The starting design is an antibody Fv that sits across a helix-and-loop surface of a LacI family DNA-binding transcriptional regulator from Desulfobulbales. All structures and outcomes here are computed predictions, untested by experiment.

Target: MSDFWLEILRRQAEANGRSTVARELGVSASTISLVLADKYPAATDSIEARVMAIYGRDGLIHCPELGEVTPATCVACWERAHKIGVRCGNPATIRLHKACMKCDLRK

Starting design: VH: QVQLVQSGAEVKKTGSSVKVSCKASGYNFSYSDIHWVRQAPGQALEWMGHFIVFNDSIKYNDKFKGRVTLTVDRSMSTAYMELSSLRSEDTAMYYCKTFVDEDEYWGQGTMVTVSS VL: DIVMTQSPDSLAVSLGERATINCKSSQSLISSRSGGSRLTWYQQKPGQPPKLLIYWASTRASGVPDRFSGSGSGTDFTLTISSLQAEDVAVYYCQNYYSSPGTFGQGTKVEIK

Backbone model:
């Protein structure tokens, strides 16, 4: 999911307020709103890099079960856990799916 | 106030290199996405590449075949574009530009003239 | 590479009349998130850097007069100057920014008839 950084940004803005997130990212609060609405007038690459560095471990997600993984891997695991559940599979798969069901990054 | 100030005009021979500077002020340079665009006399604008200062991420226009090198000096808040193996068709006005919040800012341009 | 093609290459318009510039991209510029189009229009006067006029195909940048409007979506776009003023004599460029950044059209020179 190429927009995982936007989900991180949205969660931070909801939890801490746009003004706080804007200060931490070095942008205006209106820029946060425009980015989240997909109305920012320029490429968002620099803002994405800052979101991932400040809130997302430099573009990798720290999974307690898998270690450092890409956002795409994280989303795939989360989707599998919600589709298959926590009662099927070997012990390692069950632990992973239980962790994904509790994970704050995706919910 | 946000400002991008570029180095002065250059006259160069074919086969040599040119390095254009772009000094930024009025905002946090570490958050810059600095783009380089050129325009030959009477021709369209041509994107050369960009440098994301926060994480040193660089992308080049493949049409320059590795002749463009983008660097920055964070202590001087300055971006650089170097074009090597100059040809006469590299004669152009070279611009840097960036976005700060919702507004776009351009440098004043640097004329590079390449002669044999 | 996305090819941006403008038409016409030049046009002459009487003061106070409508000028219309077309831009076509070789592939769709639609954002999958919002359905908007990642297209920018620039104005460039001699000896000056380009000036941002329109982004997201139809949104005027700060300080741009109401007589400038952008329309279109996907691959076909139009810049309209509803009542040409003397200061509007310039070359106009479209640019895609579907990926960061895209390519420019070849430009359209607007002159007073």
């Amino acid at each position: 999911m190429s927009d995982f950084w936007l989900e991180i940004l949205r969660r931070q803005a909801e939890a801490n307020g746009r003004s706080t997130v804007a200060r931490e990212l070095g942008v205006s609060a209106s820029t946060i709103s425009l980015v989240l609405a997909d109305k920012y007038p320029a490429a968002t690459d620099s803002i994405e890099a800052r979101v991932m560095a400040i809130y997302g471990r430099d573009g990798l997600i720290h999974c307690p079960e898998l270690g450092e993984v890409t956002p795409a891997t994280c989303v795939a695991c989360w989707e599998r856990a919600h589709k298959i559940g926590v009662r099927c599979g070997n012990p390692a798969t069950i632990r992973l799916h239980k962790a994904c069901m509790k994970c704050d990054l995706r919910k | 106030q946000v400002q991008l100030v570029q180095s002065g005009a250059e006259v160069k021979k074919t086969g040599s290199s040119v390095k254009v500077s772009c000094k930024a002020s009025g905002y946090n340079f570490s958050y810059s996405d600095i783009h380089w665009v050129r325009q030959a006399p009477g021709q369209a604008l041509e994107w050369m590449g960009h440098f994301i200062v926060f994480n040193d991420s660089i992308k080049y226009n493949d049409k320059f075949k590795g002749r463009v090198t983008l660097t920055v000096d964070r202590s001087m808040s300055t971006a650089y574009m170097e074009l090597s193996s100059l040809r006469s068709e590299d004669t152009a006005m070279y611009y840097c530009k960036t976005f700060v919040d919702e507004d776009e800012y351009w440098g004043q341009g640097t004329m590079v003239t390449v002669s044999s | 590479d996305i090819v941006m093609t403008q038409s016409p290459d030049s046009l002459a318009v009487s003061l106070g009349e409508r000028a219309t510039i077309n831009c076509k991209s070789s592939q769709s510029l639609i954002s999958s998130r919002s359905g908007g189009s990642r297209l920018t229009w620039y104005q460039q006067k001699p000896g000056q850097p380009p000036k941002l006029l329109i982004y997201w195909a139809s949104t005027r940048a700060s300080g741009v007069p109401d007589r400038f409007s952008g329309s279109g979506s996907g691959t076909d776009f139009t810049l309209t100057i509803s009542s040409l003023q003397a200061e509007d004599v310039a070359v106009y460029y479209c640019q895609n920014y579907y990926s960061s950044p895209g390519t420019f059209g070849q430009g359209t020179k607007v002159e007073i008839k």

Numbering runs sequentially along each chain. Heavy CDR1 and CDR2 rest on the target helix spanning D45 to A53, while heavy CDR3 reaches target S28 to L34 and the loop around P41. Light CDR1 surrounds target D38 with hydrogen bonds and salt bridges.

## Variant 1: heavy CDR2 and light loops

The first variant is heavy F54Y + light S31L + light R33N + light Y97I. Heavy F54 lies against target A49, R50 and A53, light S31 and R33 bond to target D38, and light Y97 grazes target P41.

Predicted binding after these mutations is far weaker, with no reliable pose. Removing partners of target D38 is a plausible cause. The starting design remains the current lead.

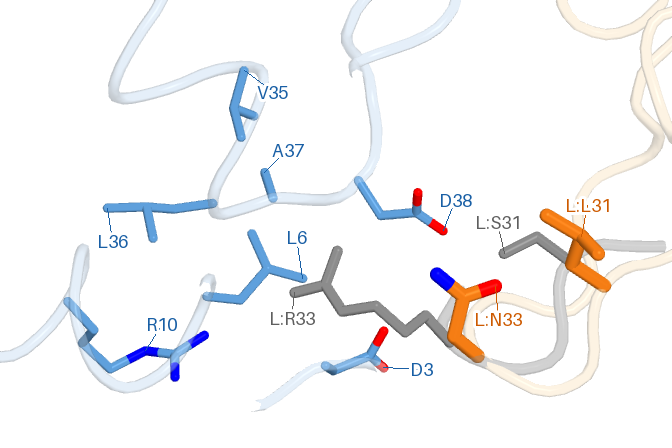
Light R33N + S31L overlaid on the earlier pose near target L6 and D38, with old side chains gray, new ones orange and target residues blue. Dashes in these pictures mark polar contacts in a single prediction; the discussion ignores those that don't recur across predictions.

## Variant 2: two tyrosines

Heavy Y31L + light Y97F replaces one tyrosine lying against target L25, G26 and R50, and another skimming target P41.

This variant is predicted to outperform the current lead and takes its place. Heavy L31 keeps target G26 and R50, light F97 brushes target Y40 and P41, and light R33 is no longer near the like-charged target R10. Neither mutation can be credited alone.

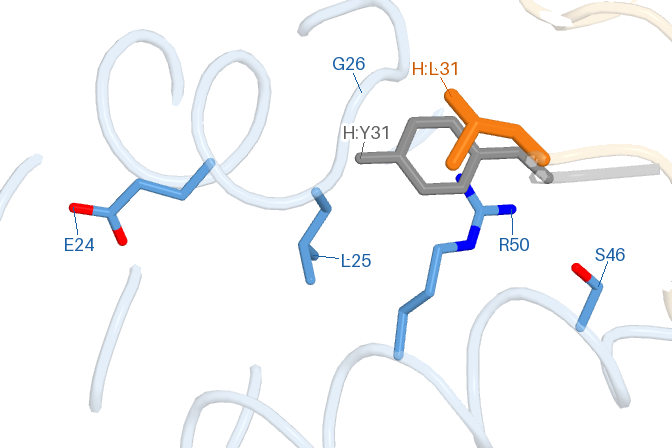
Heavy Y31L beside target L25, G26 and R50.

## Variant 3: light 33 and 97

In light R33I + F97Y, the outgoing arginine forms a salt bridge with target D38 and bonds to the target L36 backbone. The phenylalanine makes only glancing contact.

The modelled hold on the target is far weaker, and no dependable pose emerges. Since the starting design accommodates light Y97, losing the arginine is the likelier cause: isoleucine offers neither charge nor side-chain hydrogen bonds.

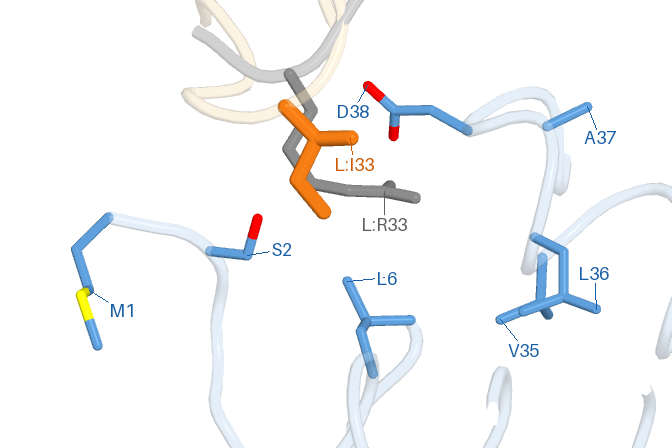
Light R33I near target L6, L36 and D38.

## Variant 4: heavy 50 and light loops

Next comes heavy H50K + light R33L + light S34Y + light F97M. Heavy H50 touches target D45, light R33 and S34 hold target D38, and light F97 skims target P41.

Computed binding is far weaker, with the placement uncertain. Leucine and bulky tyrosine probably disrupt the polar cradle around target D38.

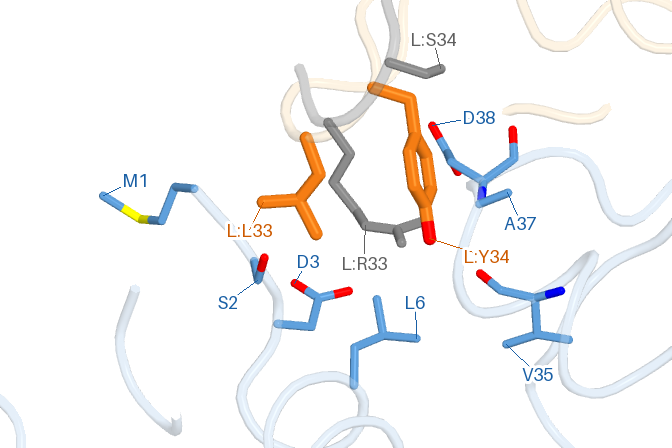
Light R33L + S34Y overlaid on the earlier pose near target L6 and D38.

## Variant 5: three aromatics

Heavy F54Q + heavy F99W + light Y55I alters the ring on target A49, R50 and A53, along with the rings on target P41.

The variant is predicted to fare far worse than the current lead and has no convincing pose. Lost aromatic packing on the helix may contribute.

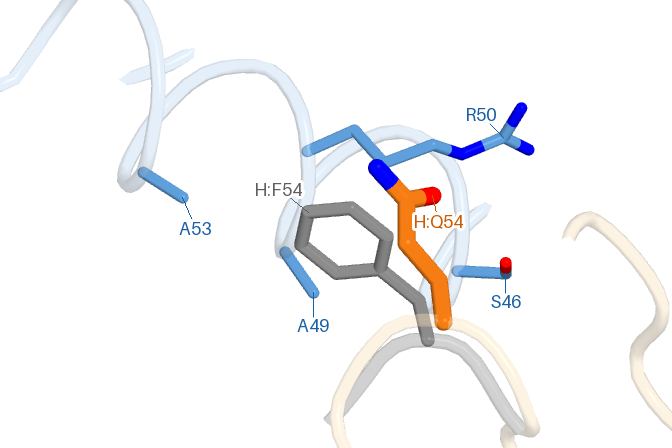
Heavy F54Q overlaid on the earlier pose by target A49, R50 and A53.

## Variant 6: side-chain size

This variant combines heavy I52F + heavy F54W + heavy E102D + light F97I. Heavy I52 and F54 line the target helix, heavy E102 bonds to target S28, S30 and T31, and light F97 grazes target P41.

The predicted grip is far weaker, leaving the pose unresolved. Larger rings may crowd the helix, and aspartate may fall short of glutamate's partners.

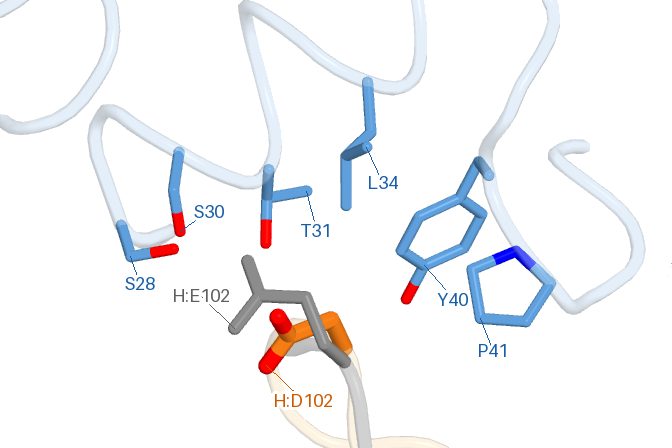
Heavy E102D overlaid on the earlier pose by target S28, S30 and T31.

## Variant 7: heavy 31 and 99

Heavy L31N + F99V replaces the leucine on target G26 and R50 and the phenylalanine on target P41 and A42.

Binding is expected to be far weaker. Heavy N31 bonds to the target G26 backbone, but heavy V99 merely brushes target Y40, and heavy F54 slips off target A49 and A53. Valine seems too small to cover the proline, and either mutation could shift the heavy chain.

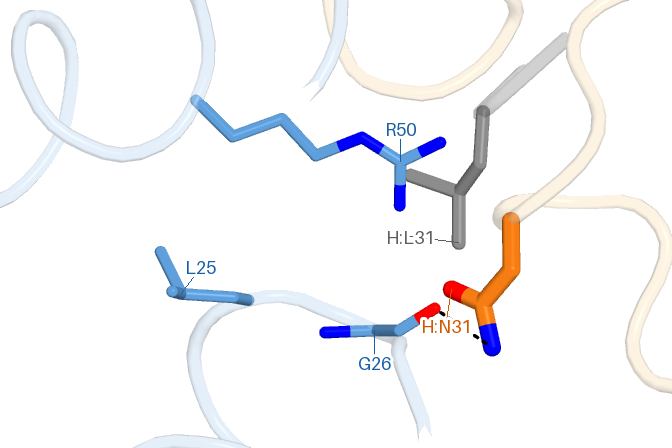
Heavy L31N beside target L25, G26 and R50.

## Variant 8: heavy 99 and 103

In heavy F99W + D103I, the old phenylalanine covers target P41 and A42, while the aspartate has no lasting contact.

The variant's predicted performance is on par with the current lead, which stays. Heavy W99 covers the same residues and heavy I103 finds no steady partner, suggesting that both changes are tolerated.

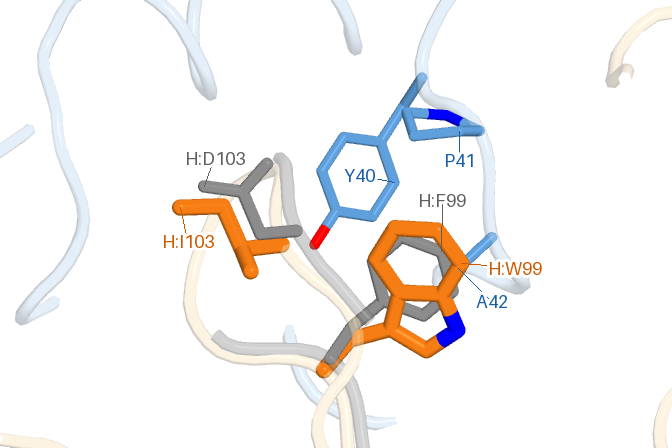
Heavy F99W + D103I with target Y40, P41 and A42.

## Variant 9: introducing acids

Heavy L31Q + heavy F54E + light R33D + light Y55I changes residues touching target G26, A49, D38 and P41, respectively.

The computed hold is far weaker, without a trustworthy pose. Aspartate at light 33 would probably repel target D38, although the other mutations may also cost packing.

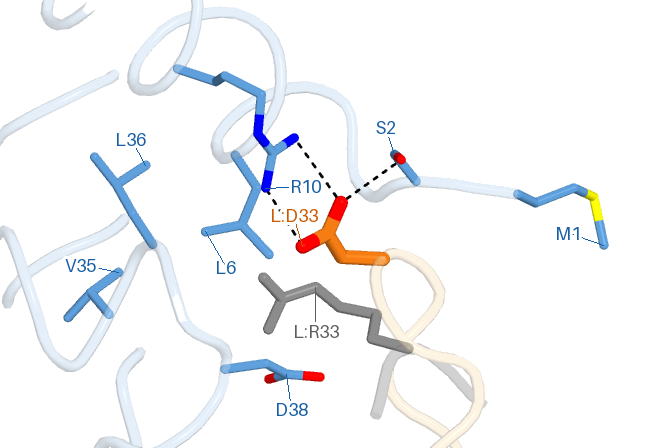
Light R33D near target R10, L36 and D38.

## Variant 10: heavy 99 and 101

Heavy F99W + D101E enlarges the ring on target P41 and lengthens the acid bonded to the target S28 backbone.

Predicted binding is weaker. Heavy E101 reaches the side chains of target S28 and T31, while heavy E102 loses its bonds to them. Because heavy F99W appears harmless in variant 8, competition between the neighbouring acids is the likelier explanation.

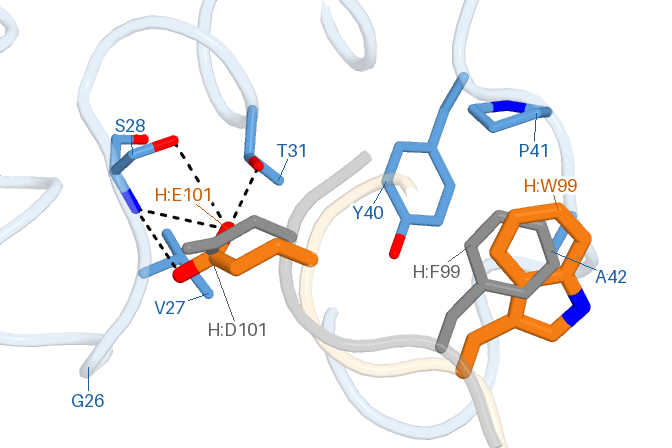
Heavy D101E + F99W with target S28, T31 and P41.

## Variant 11: lysine and glycines

In heavy L31K + light S31G + light S100G, the old residues respectively rest on target R50, bond to target D38 and graze target D45.

The variant is modelled as far worse than the current lead, with no settled pose. Lysine may repel target R50, and the glycines may loosen the light loops.

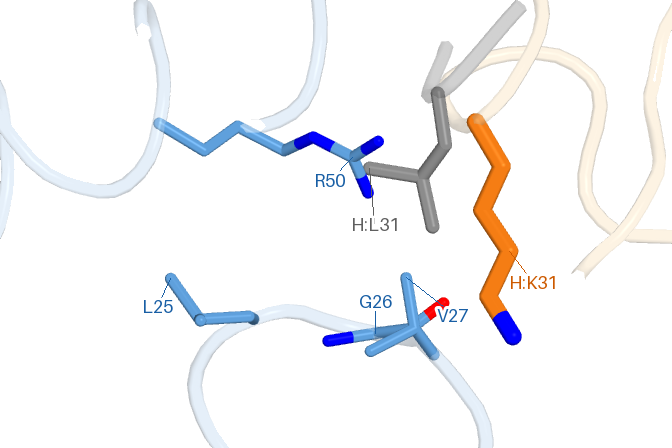
Heavy L31K overlaid on the earlier pose near target G26 and R50.

## Variant 12: around target P41 and D45

Heavy H50N + heavy F99W + light Y55T changes the histidine against target D45 and the rings against target P41.

The predicted hold is stronger, and this becomes the current lead. Heavy W99 and light T55 both keep target P41. Heavy N50 has no steady contact, but heavy K59 gains a salt bridge to target D45. Removing the histidine may make room for that pairing, though no variant isolates it.

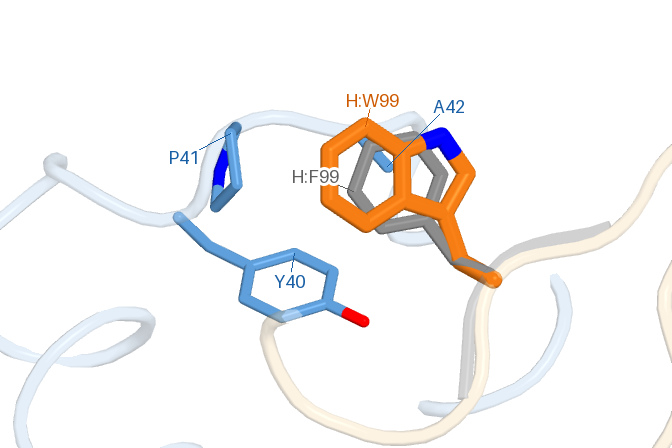
Heavy F99W beside target Y40, P41 and A42.

## Variant 13: tyrosines and a threonine

Next is heavy L31Y + heavy I58T + light T55Y + light G102Y. Heavy L31 touches target G26 and R50, light T55 touches target P41, and the other two lack stable contacts.

Computed binding is stronger, so all four mutations enter the current lead. The restored tyrosines keep those contacts, light Y102 brushes target A43, and heavy T58 remains unengaged. Heavy D101 and E102 gain hydrogen bonds to target S28 and S30, respectively, perhaps reflecting a better-seated heavy CDR3.

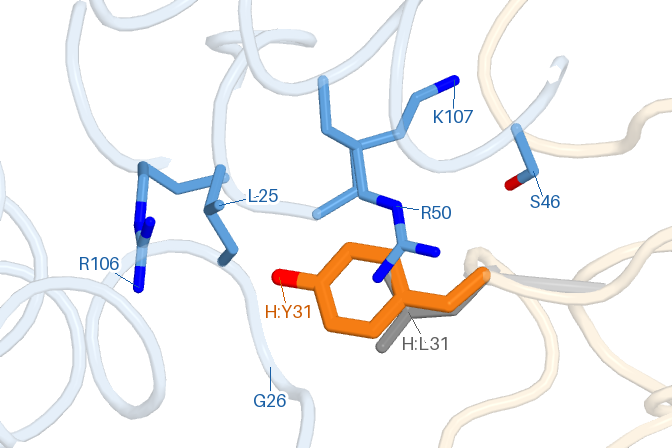
Heavy L31Y near target G26 and R50, with the old binder overlaid on the new pose.

## Variant 14: similar side chains

Heavy Y31F + heavy I52L + light F97Y exchanges close relatives. Heavy Y31 meets target G26 and R50, heavy I52 meets target D45 and S46, and light F97 now rests on target A42 and A43.

The variant is predicted to do worse than the current lead. All three positions keep their contacts, and only a bond from heavy D101 to target S28 disappears. The contacts offer no clear explanation.

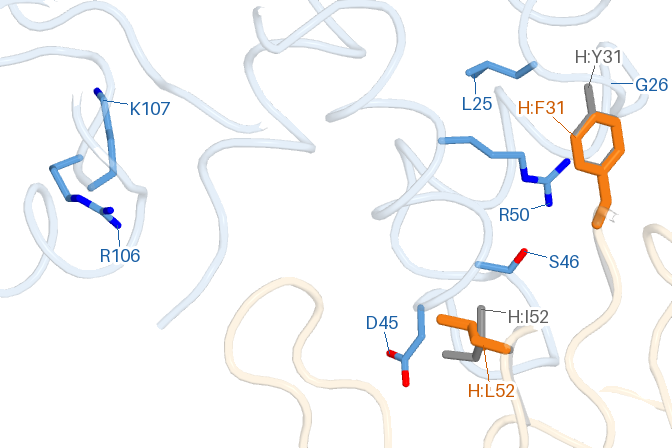
Heavy Y31F + I52L with target G26, D45, S46 and R50.

## Variant 15: rings and a serine

This variant is heavy Y31W + heavy F54Q + light S34R + light Y55G. Both heavy residues touch target R50, light S34 bonds to target D38, and light Y55 covers target P41.

The modelled grip is far weaker, and no credible pose appears. Glutamine and glycine probably sacrifice packing, while arginine may be too large for the serine's place.

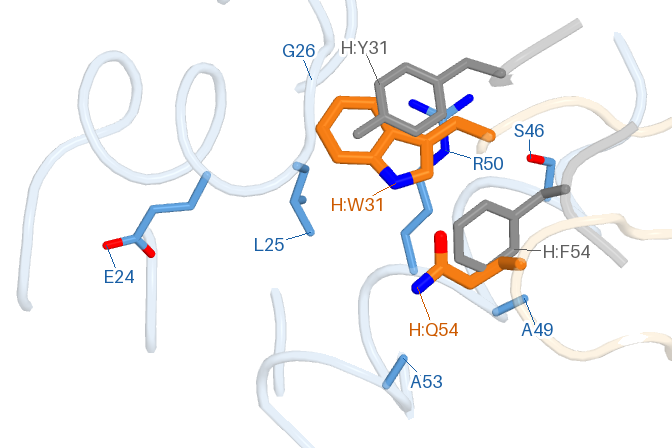
Heavy Y31W + F54Q with target G26, A49, R50 and A53.

## Variant 16: heavy CDR1 and light CDR2

In heavy S30E + heavy Y31Q + light W56V, the serine has no steady partner and the tyrosine touches target G26 and R50. The tryptophan lies against target D38 and K39 and bonds to the backbone of target K39 and Y40.

Expected binding is far weaker. Heavy E30 grazes target K107 and heavy Q31 bonds to target R50, but light V56 retains only target K39, and heavy W99 leaves target P41. Losing tryptophan's broad ring and hydrogen-bond donor plausibly unseats this target loop.

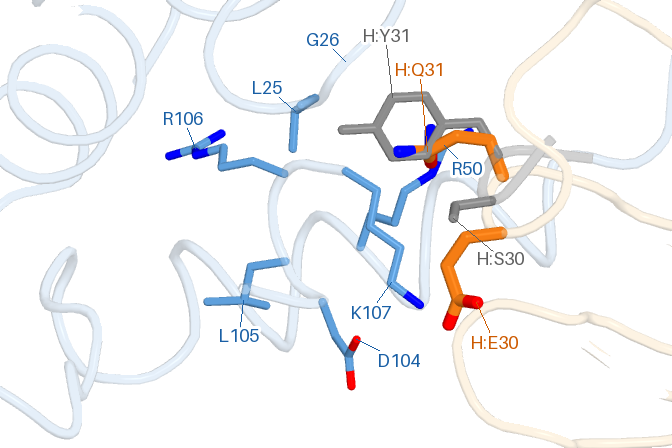
Heavy Y31Q + S30E near target G26, R50 and K107.

## Variant 17: light CDR1 and CDR3

Light S34N + R38K + F97V replaces the serine on target D38, the arginine now bonded to the backbone of target Y40 to A42, and the ring on target A42 and A43.

In the prediction, this variant trails the current lead. Light N34 still bonds to target D38, but light S31 lets go, and light K38 and V97 lose steady contact. Lysine probably cannot reproduce arginine's spread of donors, nor valine the ring's reach.

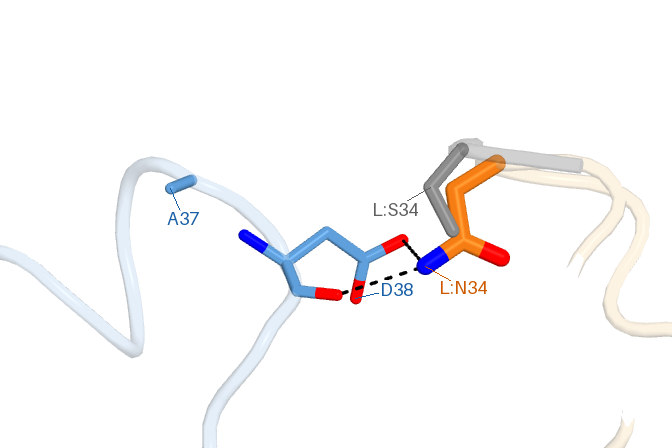
Light S34N beside target A37 and D38.

## Variant 18: along the target helix

Heavy Y31R + F54Y + K59R changes the rings touching target R50 and the lysine paired with target D45.

The predicted hold is weaker. The existing contacts survive, but heavy R31 puts positive charge beside target R50, making repulsion a likely cause.

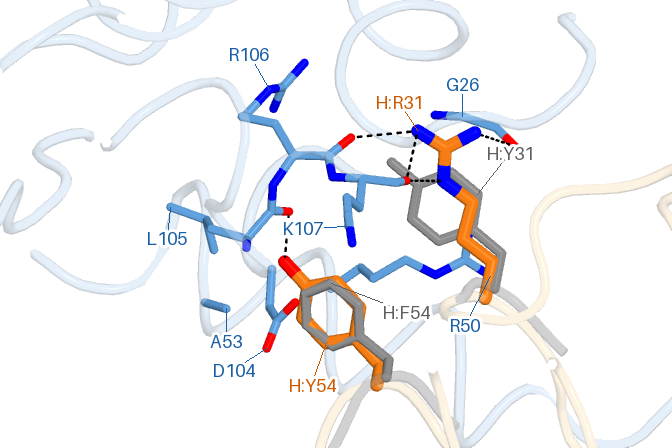
Heavy Y31R + F54Y near target G26, R50 and A53.

## The resulting design

Variant 13 is the best overall, predicted to bind far better than the starting design, with moderate confidence in its modelled interface. Its net mutations are heavy H50N + I58T + F99W and light Y97F + G102Y.

Final design: VH: QVQLVQSGAEVKKTGSSVKVSCKASGYNFSYSDIHWVRQAPGQALEWMGNFIVFNDSTKYNDKFKGRVTLTVDRSMSTAYMELSSLRSEDTAMYYCKTWVDEDEYWGQGTMVTVSS VL: DIVMTQSPDSLAVSLGERATINCKSSQSLISSRSGGSRLTWYQQKPGQPPKLLIYWASTRASGVPDRFSGSGSGTDFTLTISSLQAEDVAVYYCQNFYSSPYTFGQGTKVEIK

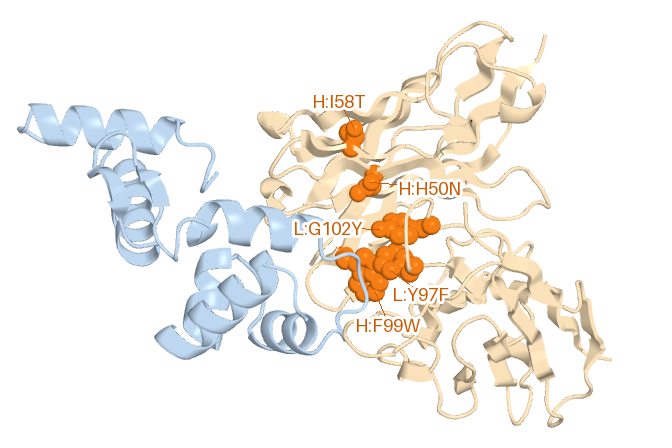
The whole final complex, with the target pale blue, the binder pale orange and side chains that differ from the start as orange spheres.

The predictions favor a polar cradle for target D38, with arginine at light 33 and small serines at light 31 and 34. Every variant replacing light R33 is predicted to be far worse. Along target K39 to A43, the favored arrangement has backbone hydrogen bonds from light R38 and W56, a large aromatic at heavy 99 and phenylalanine at light 97. Light 55 can meet target P41 with tyrosine or threonine.

On the target helix, the predictions favor uncharged packing from heavy I52, heavy F54 and tyrosine or leucine at heavy 31, with heavy K59 pairing with target D45. Near target S28 to T31, they favor aspartate at heavy 101 followed by glutamate at heavy 102.

Because the mutations come in groups, these preferences remain inferences. They argue against positive charge beside target R50, acidic or hydrophobic replacements around target D38, and small side chains in place of the rings at heavy 99 and light 56.